Designing a minibinder against a Flavobacteriales DUF4286 protein

The binder covered a stretch of exposed strands and the loops beside them on a DUF4286 domain-containing protein from Flavobacteriales. All structures and changes in binding were computed, and none was checked by experiment.

Target sequence: MFIHNITTNVDESVVNDWLDWMHQTQIPAIMETGKFLSVKLCEVLVKEDLGGVTFAVQLTAETKEKLSSYLTDHSYKFKEAEMKLFNGKFGTFTTELKVISEYNH

Starting binder, 89 residues: QVLYRLLNLSIKYGEDDYVEIEEVEEDRENNKIIIKFKKPVHSVSESFRKFIKRLIRIALQQFLGITNVDVEFDEDGNLIVRIKDEDEQ

This is the structural model for those sequences.
């Protein structure tokens, strides 16, 4: 399994609007691509006051091929949608992860 | 060596405000990390430079657990990260 991890710092003035939009529109539309098994939306617990609120959106794909297909064919429109609504109020960076193991109790 | 060379870190702020990390150098003698971007950032807005610094601080904390740093641009548009010595506080 593979995780597309999107870390976004959101200006405090728009955090509630960004979360509402993520829950109601963006995440459902990402899941409709059929490329991901699940999504986790997390707040990153930063240790110092850096301004804004930092989130991690972790998109879990079953295969590298599904993740690559998403990045090539779909990701640009979701980036554009965020820019349309929140331009100048957020910054983002991404990391790609391969799941080596997962343990549950 | 600093493992940030393997990260595809892209920082996006506005439609045309985008940077990618080209190289990360570690200068252990001076307790600093030098982050070089594929394009110089000297012509971008102050708001974008502020977000670059913020996101780099978050990435350093998240990936290396480094929190006590000064982050400033140099004359060439590189980002200089200086790790503060706790004994100097």
């Amino acid at each position: 399994m593979f995780i597309h991890n999107i870390t976004t710092n959101v200006d405090e003035s728009v955090v509630n609007d960004w979360l509402d939009w993520m829950h109601q529109t963006q995440i459902p539309a990402i899941m409709e691509t059929g490329k991901f098994l699940s999504v986790k939306l997390c707040e990153v617990l930063v240790k110092e006051d850096l301004g804004g609120v930092t989130f991690a959106v972790q998109l879990t794909a079953e295969t590298k091929e599904k993740l690559s297909s998403y990045l090539t064919d779909h990701s640009y429109k979701f980036k554009e949608a965020e820019m349309k609504l929140f331009n100048g109020k957020f910054g983002t960076f991404t990391t790609e992860l391969k799941v080596i193991s997962e343990y549950n109790h | 060596q600093v493992l940030y060379r393997l990260l595809n870190l892209s920082i996006k702020y506005g439609e045309d405000d985008y940077v990618e990390i080209e190289e990360v150098e570690e200068d252990r003698e001076n307790n600093k990390i030098i982050i070089k971007f594929k394009k110089p950032v000297h012509s971008v807005s102050e708001s974008f430079r502020k977000f670059i610094k913020r996101l780099i601080r978050i990435a350093l904390q998240q990936f290396l657990g480094i929190t006590n740093v000064d982050v400033e641009f140099d004359e060439d548009g590189n980002l200089i990260v200086r790790i503060k010595d706790e004994d100097e506080q």

The binder met this surface mainly through its first strand and second helix. Every mutation was in the binder, and each candidate was built on the baseline, the best design up to that point.

With aspartate in place of Glu15 and lysine in place of Arg54, the modelled complex seemed just as tightly bound. Lysine kept arginine's positive charge and its hydrogen bonds to target Asn9 and the Leu50 backbone, while the shorter aspartate only grazed target Met83. Neither was kept.

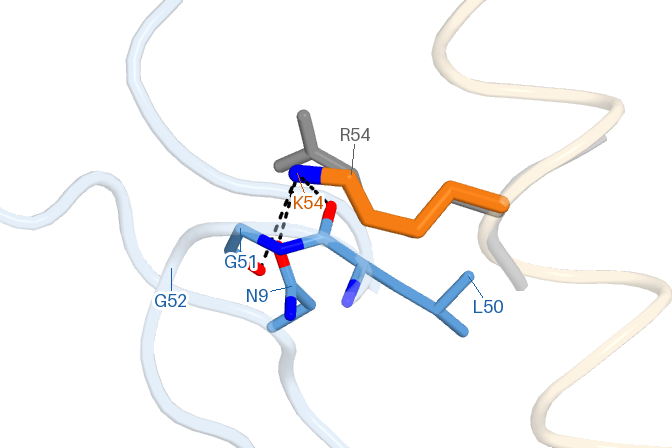
Lysine in place of Arg54 near target Asn9, Leu50 and Gly51, with the old side chain gray, the new one orange and target residues blue. Throughout, dashed lines are the polar contacts of just the one model drawn; the text counts only contacts that most of the models share.

Arginine in place of Tyr13, alanine in place of Glu15 and proline in place of Leu55 seemed to hurt predicted binding badly. No reliable bound structure emerged. Proline may have distorted the helix where leucine had rested on target Gly91, Thr92 and Phe93, but any of the three could have contributed.

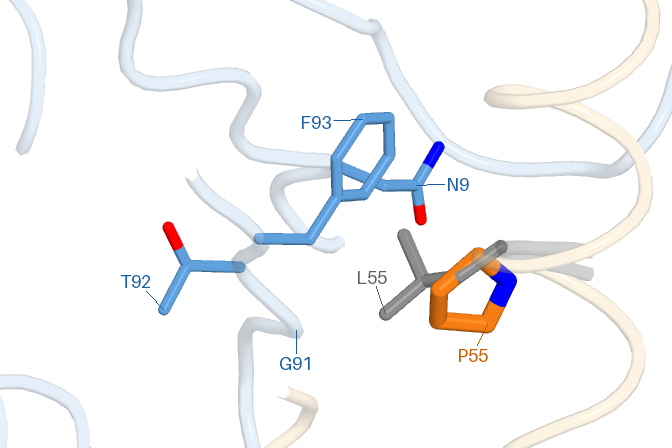
Proline in place of Leu55, with target Gly91, Thr92 and Phe93.

Swapped into the baseline, alanine in place of Leu55 did not alter predicted binding. It still touched target Phe93 but no longer reached Gly91 or Thr92, suggesting that leucine's bulk was dispensable. The baseline kept leucine.

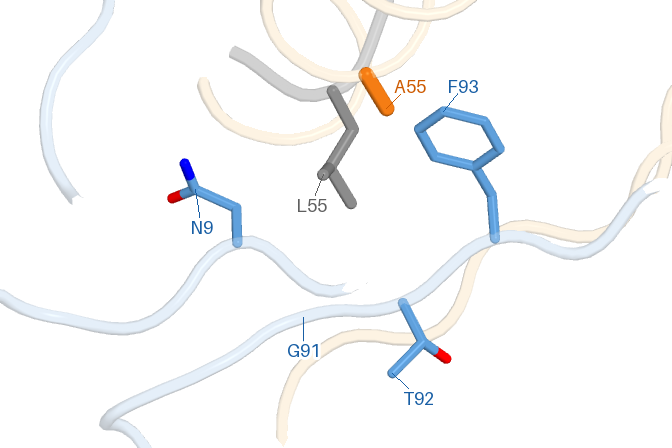
Alanine in place of Leu55, with target Gly91, Thr92 and Phe93.

Relative to the baseline, leucine in place of Phe51 and methionine in place of Phe63 left the computed association about the same. Leucine held target Gly91 but lost Phe90, and methionine covered target Phe93 and Thr95 as the ring had. Neither was adopted.

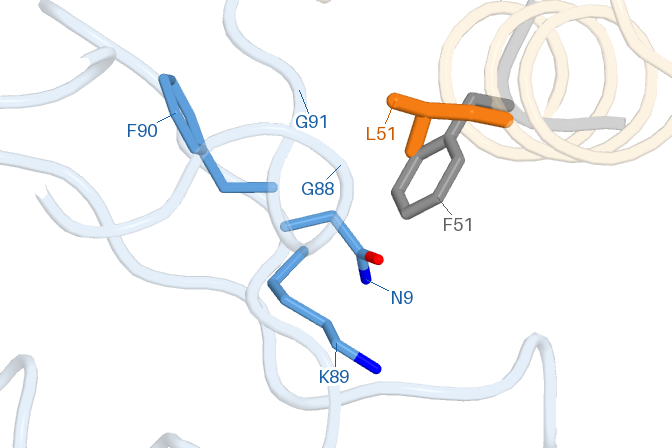
Leucine in place of Phe51, with target Phe90 and Gly91.

With glutamate in place of Lys12, affinity was expected to increase greatly. Lysine had only brushed the target's strand, whereas glutamate formed a salt bridge with target Lys79, and its backbone hydrogen-bonded to that of target Thr92. Reversing the charge probably let the two strands pair. Binder Lys50 and Arg54 also gained salt bridges to target Asp11. This became the baseline.

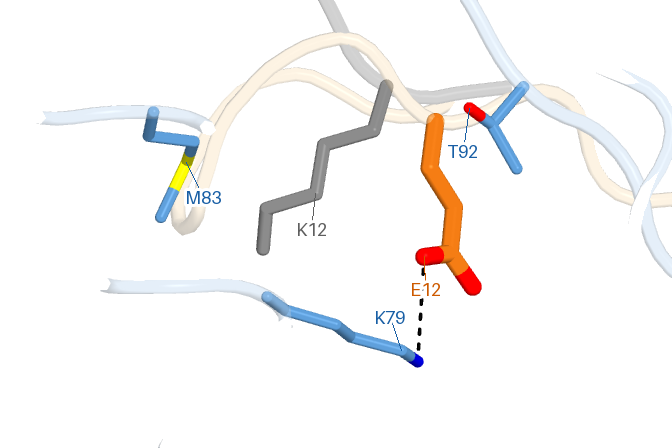
Glutamate in place of Lys12, with target Lys79, Met83 and Thr92.

With proline in place of Phe51 and glutamine in place of Arg54, the modelled complex seemed far more loosely bound. It had no dependable arrangement. The pair removed both a ring lying across target Asn9 and Lys89 through Gly91 and a charge partnering target Asp11, so the cause could not be separated.

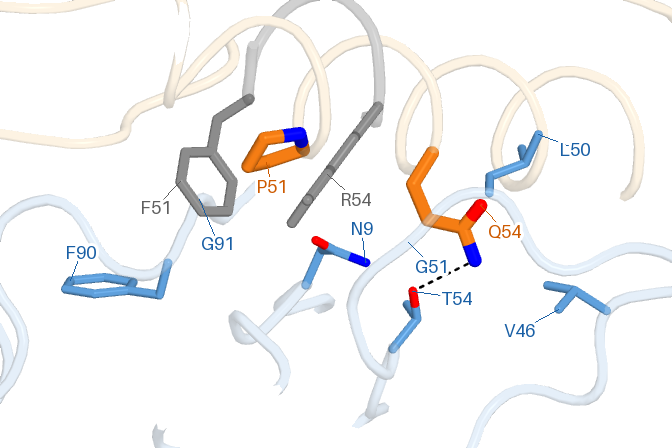
Glutamine in place of Arg54 and proline in place of Phe51, with target Asn9, Leu50, Phe90 and Gly91.

Glycine in place of Asn8 and histidine in place of Arg57 seemed to help predicted binding. Position 8 had no lasting contact before or after. Histidine stayed against target Leu50 and traded a salt bridge to target Glu48 for a hydrogen bond, while binder Arg54 regained its hold on Leu50. The loop may have fitted better around a shorter side chain. Both mutations were carried forward.

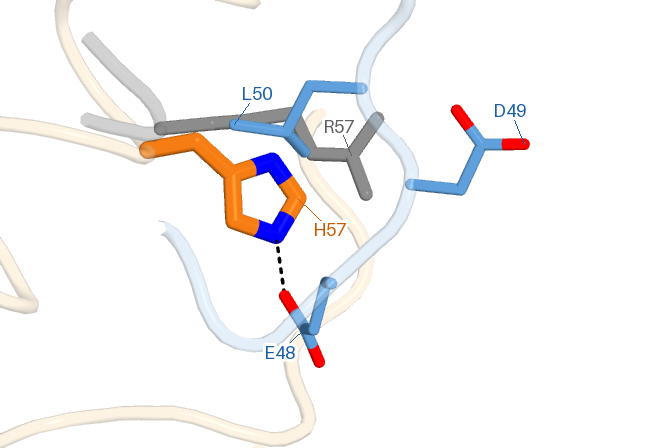
Histidine in place of Arg57, with target Glu48, Asp49 and Leu50.

Swapped in together, leucine in place of Phe51 and histidine in place of Asn68 severely impaired predicted binding. Leucine kept only target Gly91, giving up Asn9, Lys89 and Phe90, and position 68 lost its backbone hydrogen bond to target Glu48. Leucine had been tolerated earlier, but perhaps the ring mattered more now that it covered more surface.

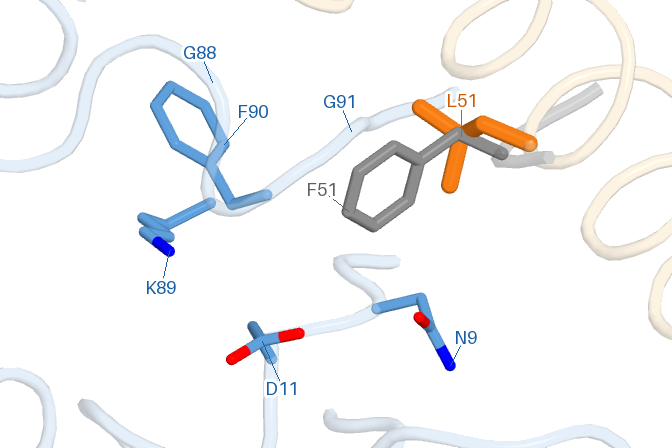
Leucine in place of Phe51, with target Asn9, Lys89, Phe90 and Gly91.

Leucine in place of Ser47 and glutamate in place of Arg54 greatly weakened the computed association. No convincing complex formed. Serine had only skimmed target Gly88, but arginine had paired with target Asp11, which glutamate would tend to repel. That was a plausible cause, though crowding by leucine remained possible.

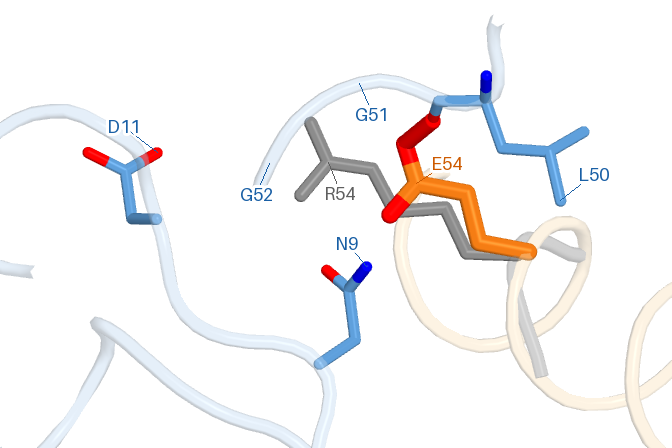
Glutamate in place of Arg54, with target Asn9, Asp11 and Leu50.

With arginine in place of Val2 and tyrosine in place of Phe51, affinity was expected to increase. Position 2 made no stable contact either way. Tyrosine preserved the ring's packing and added a hydrogen bond to the backbone of target Lys89, making it the likelier contributor. Both entered the baseline.

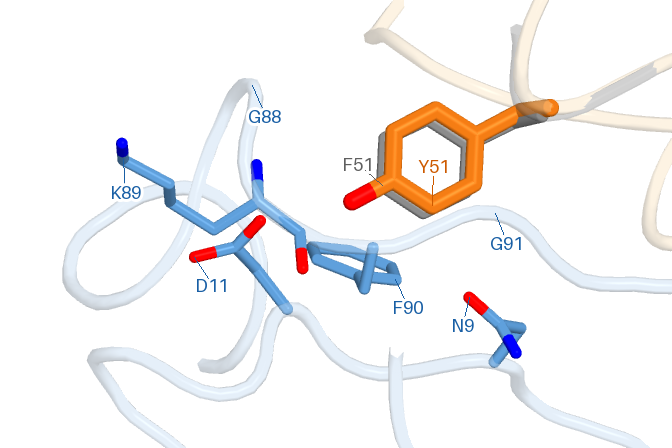
Tyrosine in place of Phe51, with target Asn9, Lys89, Phe90 and Gly91.

With histidine in place of Asn68 alone, the modelled complex seemed just as tightly bound, and asparagine stayed. The hydrogen bond to target Glu48 survived this time, consistent with its being made by the backbone. That cast more suspicion on Leu51 in the earlier pairing, although the baselines differed.

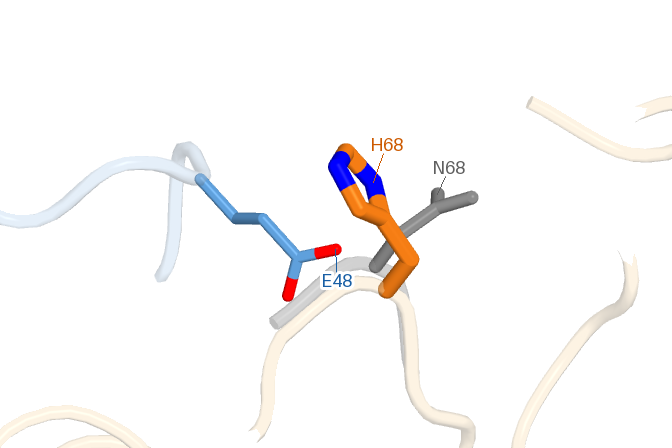
Histidine in place of Asn68, with target Glu48.

Serine in place of Gly14 and leucine in place of Gln62 seemed neutral for predicted binding. Serine, like glycine, hardly met target Met83 and Asn87, and leucine lay against target Val44 as glutamine had. The baseline was unchanged.

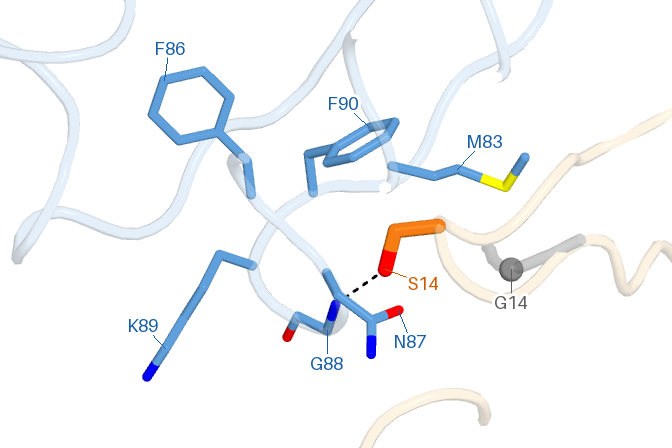
Serine in place of Gly14, with target Met83, Asn87 and Gly88.

Swapped into the baseline, tryptophan in place of Tyr13 and alanine in place of Gly14 sharply impaired predicted binding. Tryptophan reached target Phe90 but lost tyrosine's hydrogen bond to the target Gly88 backbone, while alanine's contacts stayed faint. That bond had also vanished harmlessly in the previous candidate, so crowding seemed a better explanation.

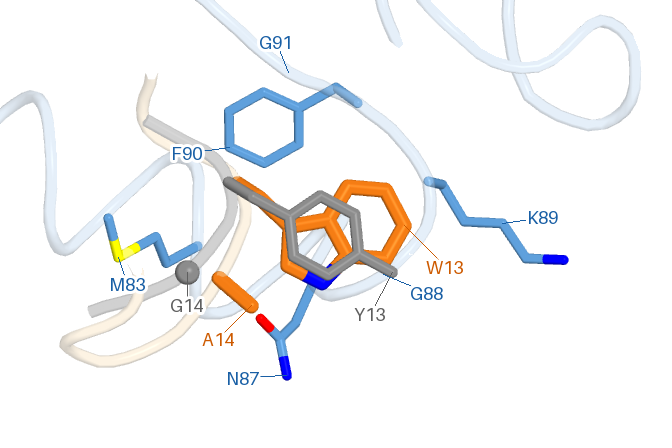
Tryptophan in place of Tyr13 and alanine in place of Gly14, with target Met83, Gly88 and Phe90.

Relative to the baseline, arginine in place of Lys50 and phenylalanine in place of Gln61 weakened the computed association. Position 50 lost only a marginal contact with target Asp11. Phenylalanine leaned on target Val46 and Lys47 but could not reproduce glutamine's hydrogen bonds to the target backbone at Leu45 and Lys47, which may have been the greater cost.

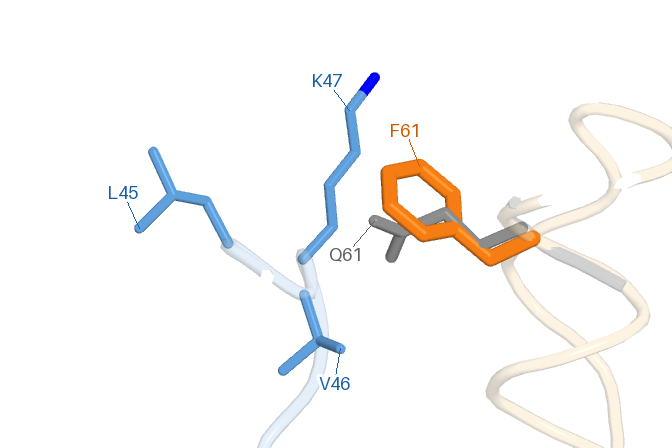
Phenylalanine in place of Gln61, with target Leu45, Val46 and Lys47.

With phenylalanine in place of Leu9 and isoleucine in place of Leu55, affinity was expected to fall steeply. Both still met target Phe93, but position 55 lost target Thr92 and binder Ile58 came away from Phe93. Since alanine had been tolerated at 55, awkward bulk around the target's ring seemed more likely than the missing Thr92 contact.

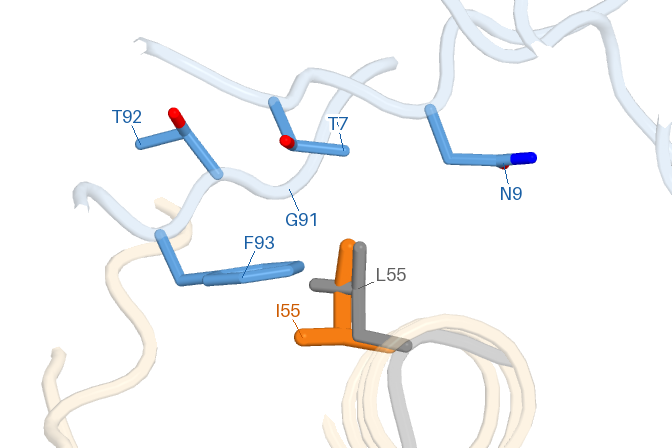
Isoleucine in place of Leu55, with target Gly91, Thr92 and Phe93.

With leucine in place of both Ile11 and Lys50, and proline in place of Ile58, the modelled complex seemed about as tightly bound. Proline exchanged target Leu50 and Phe93 for Thr7 and Val46, while binder Leu11 settled onto Phe93 and position 50 stayed peripheral. Gains may have offset losses, despite proline's tendency to disrupt helices. None was retained.

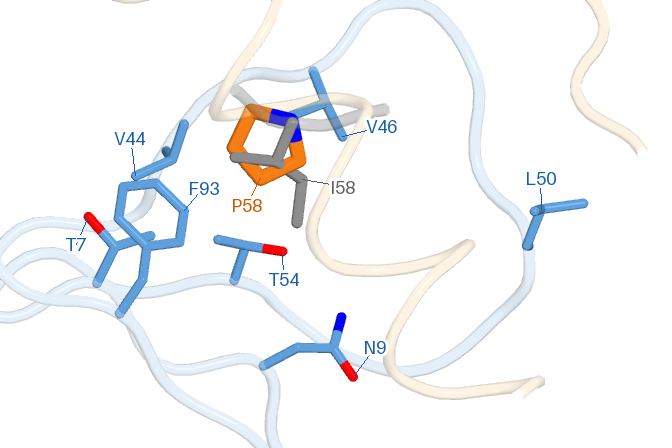
Proline in place of Ile58, with target Thr7, Val46, Thr54 and Phe93.

Valine in place of Ile11 and alanine in place of Phe63 seemed to hurt predicted binding. Position 11 had contributed little contact, but alanine could not reach target Phe93 and Thr95. Given the earlier tolerance of methionine, position 63 probably needed a large nonpolar side chain, aromatic or not.

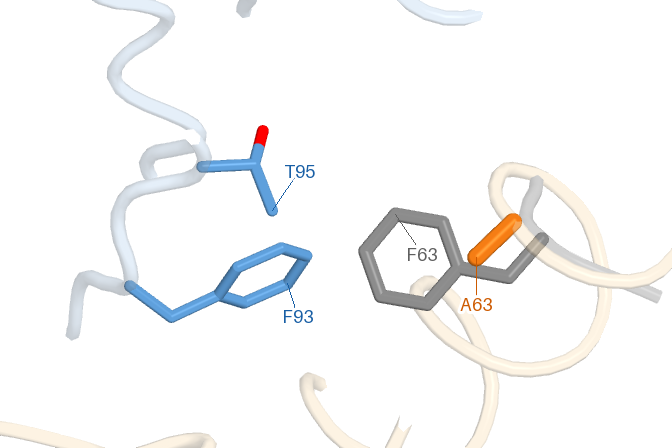
Alanine in place of Phe63, with target Phe93 and Thr95.

Swapped in together, glycine in place of Tyr13, threonine in place of Ser47 and asparagine in place of His57 boosted predicted binding. Glycine gave up tyrosine's contacts with target Gly88, which threonine now pressed against. Asparagine kept target Leu50 but released Glu48. With so much contact lost, the improvement had no clear structural explanation. All three were kept.

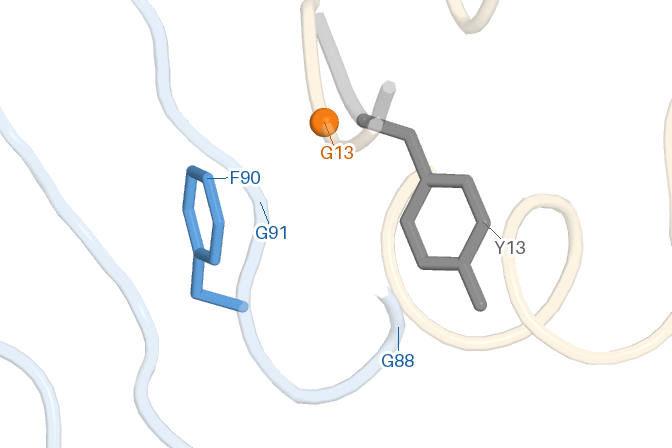
Glycine in place of Tyr13, with target Gly88, Phe90 and Gly91.

That candidate was the best overall, predicted to bind far better than the start through a confidently modelled interface. It carried Arg2, Gly8, Glu12, Gly13, Thr47, Tyr51 and Asn57.

Final sequence: QRLYRLLGLSIEGGEDDYVEIEEVEEDRENNKIIIKFKKPVHSVSETFRKYIKRLINIALQQFLGITNVDVEFDEDGNLIVRIKDEDEQ

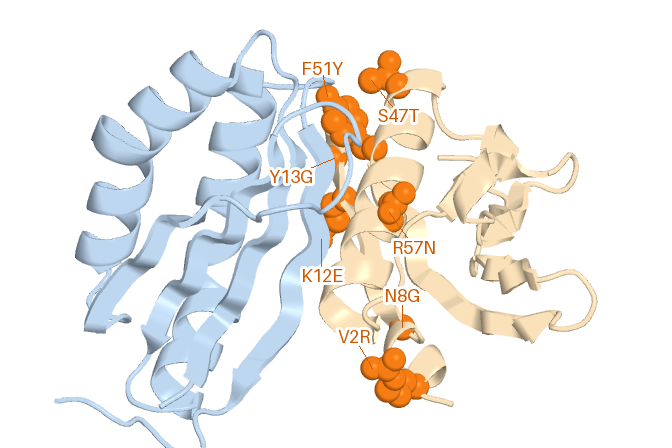
The whole final complex, with the target pale blue, the binder pale orange and side chains that differ from the start as orange spheres.

The predictions most clearly favored glutamate at binder position 12, facing target Lys79 and pairing its backbone with target Thr92. Mostly from combined mutations, they also favored tyrosine at 51 over target Lys89 through Gly91, a positive charge at 54 near target Asn9 and Asp11, and a hydrogen-bonding side chain at 61 for the loop backbone around target Lys47. Target Phe93 was best served by nonpolar cover from binder positions 9, 55, 58 and 63, with a large residue at 63 and a small one sufficient at 55. Shorter polar residues suited 57, and position 13 needed no side chain.

The predictions argued for avoiding lysine at 12 and, less certainly, an acidic or uncharged residue at 54, loss of the ring at 51, proline at 51 or 55, phenylalanine at 61, alanine at 63, and added bulk at 9 or 13.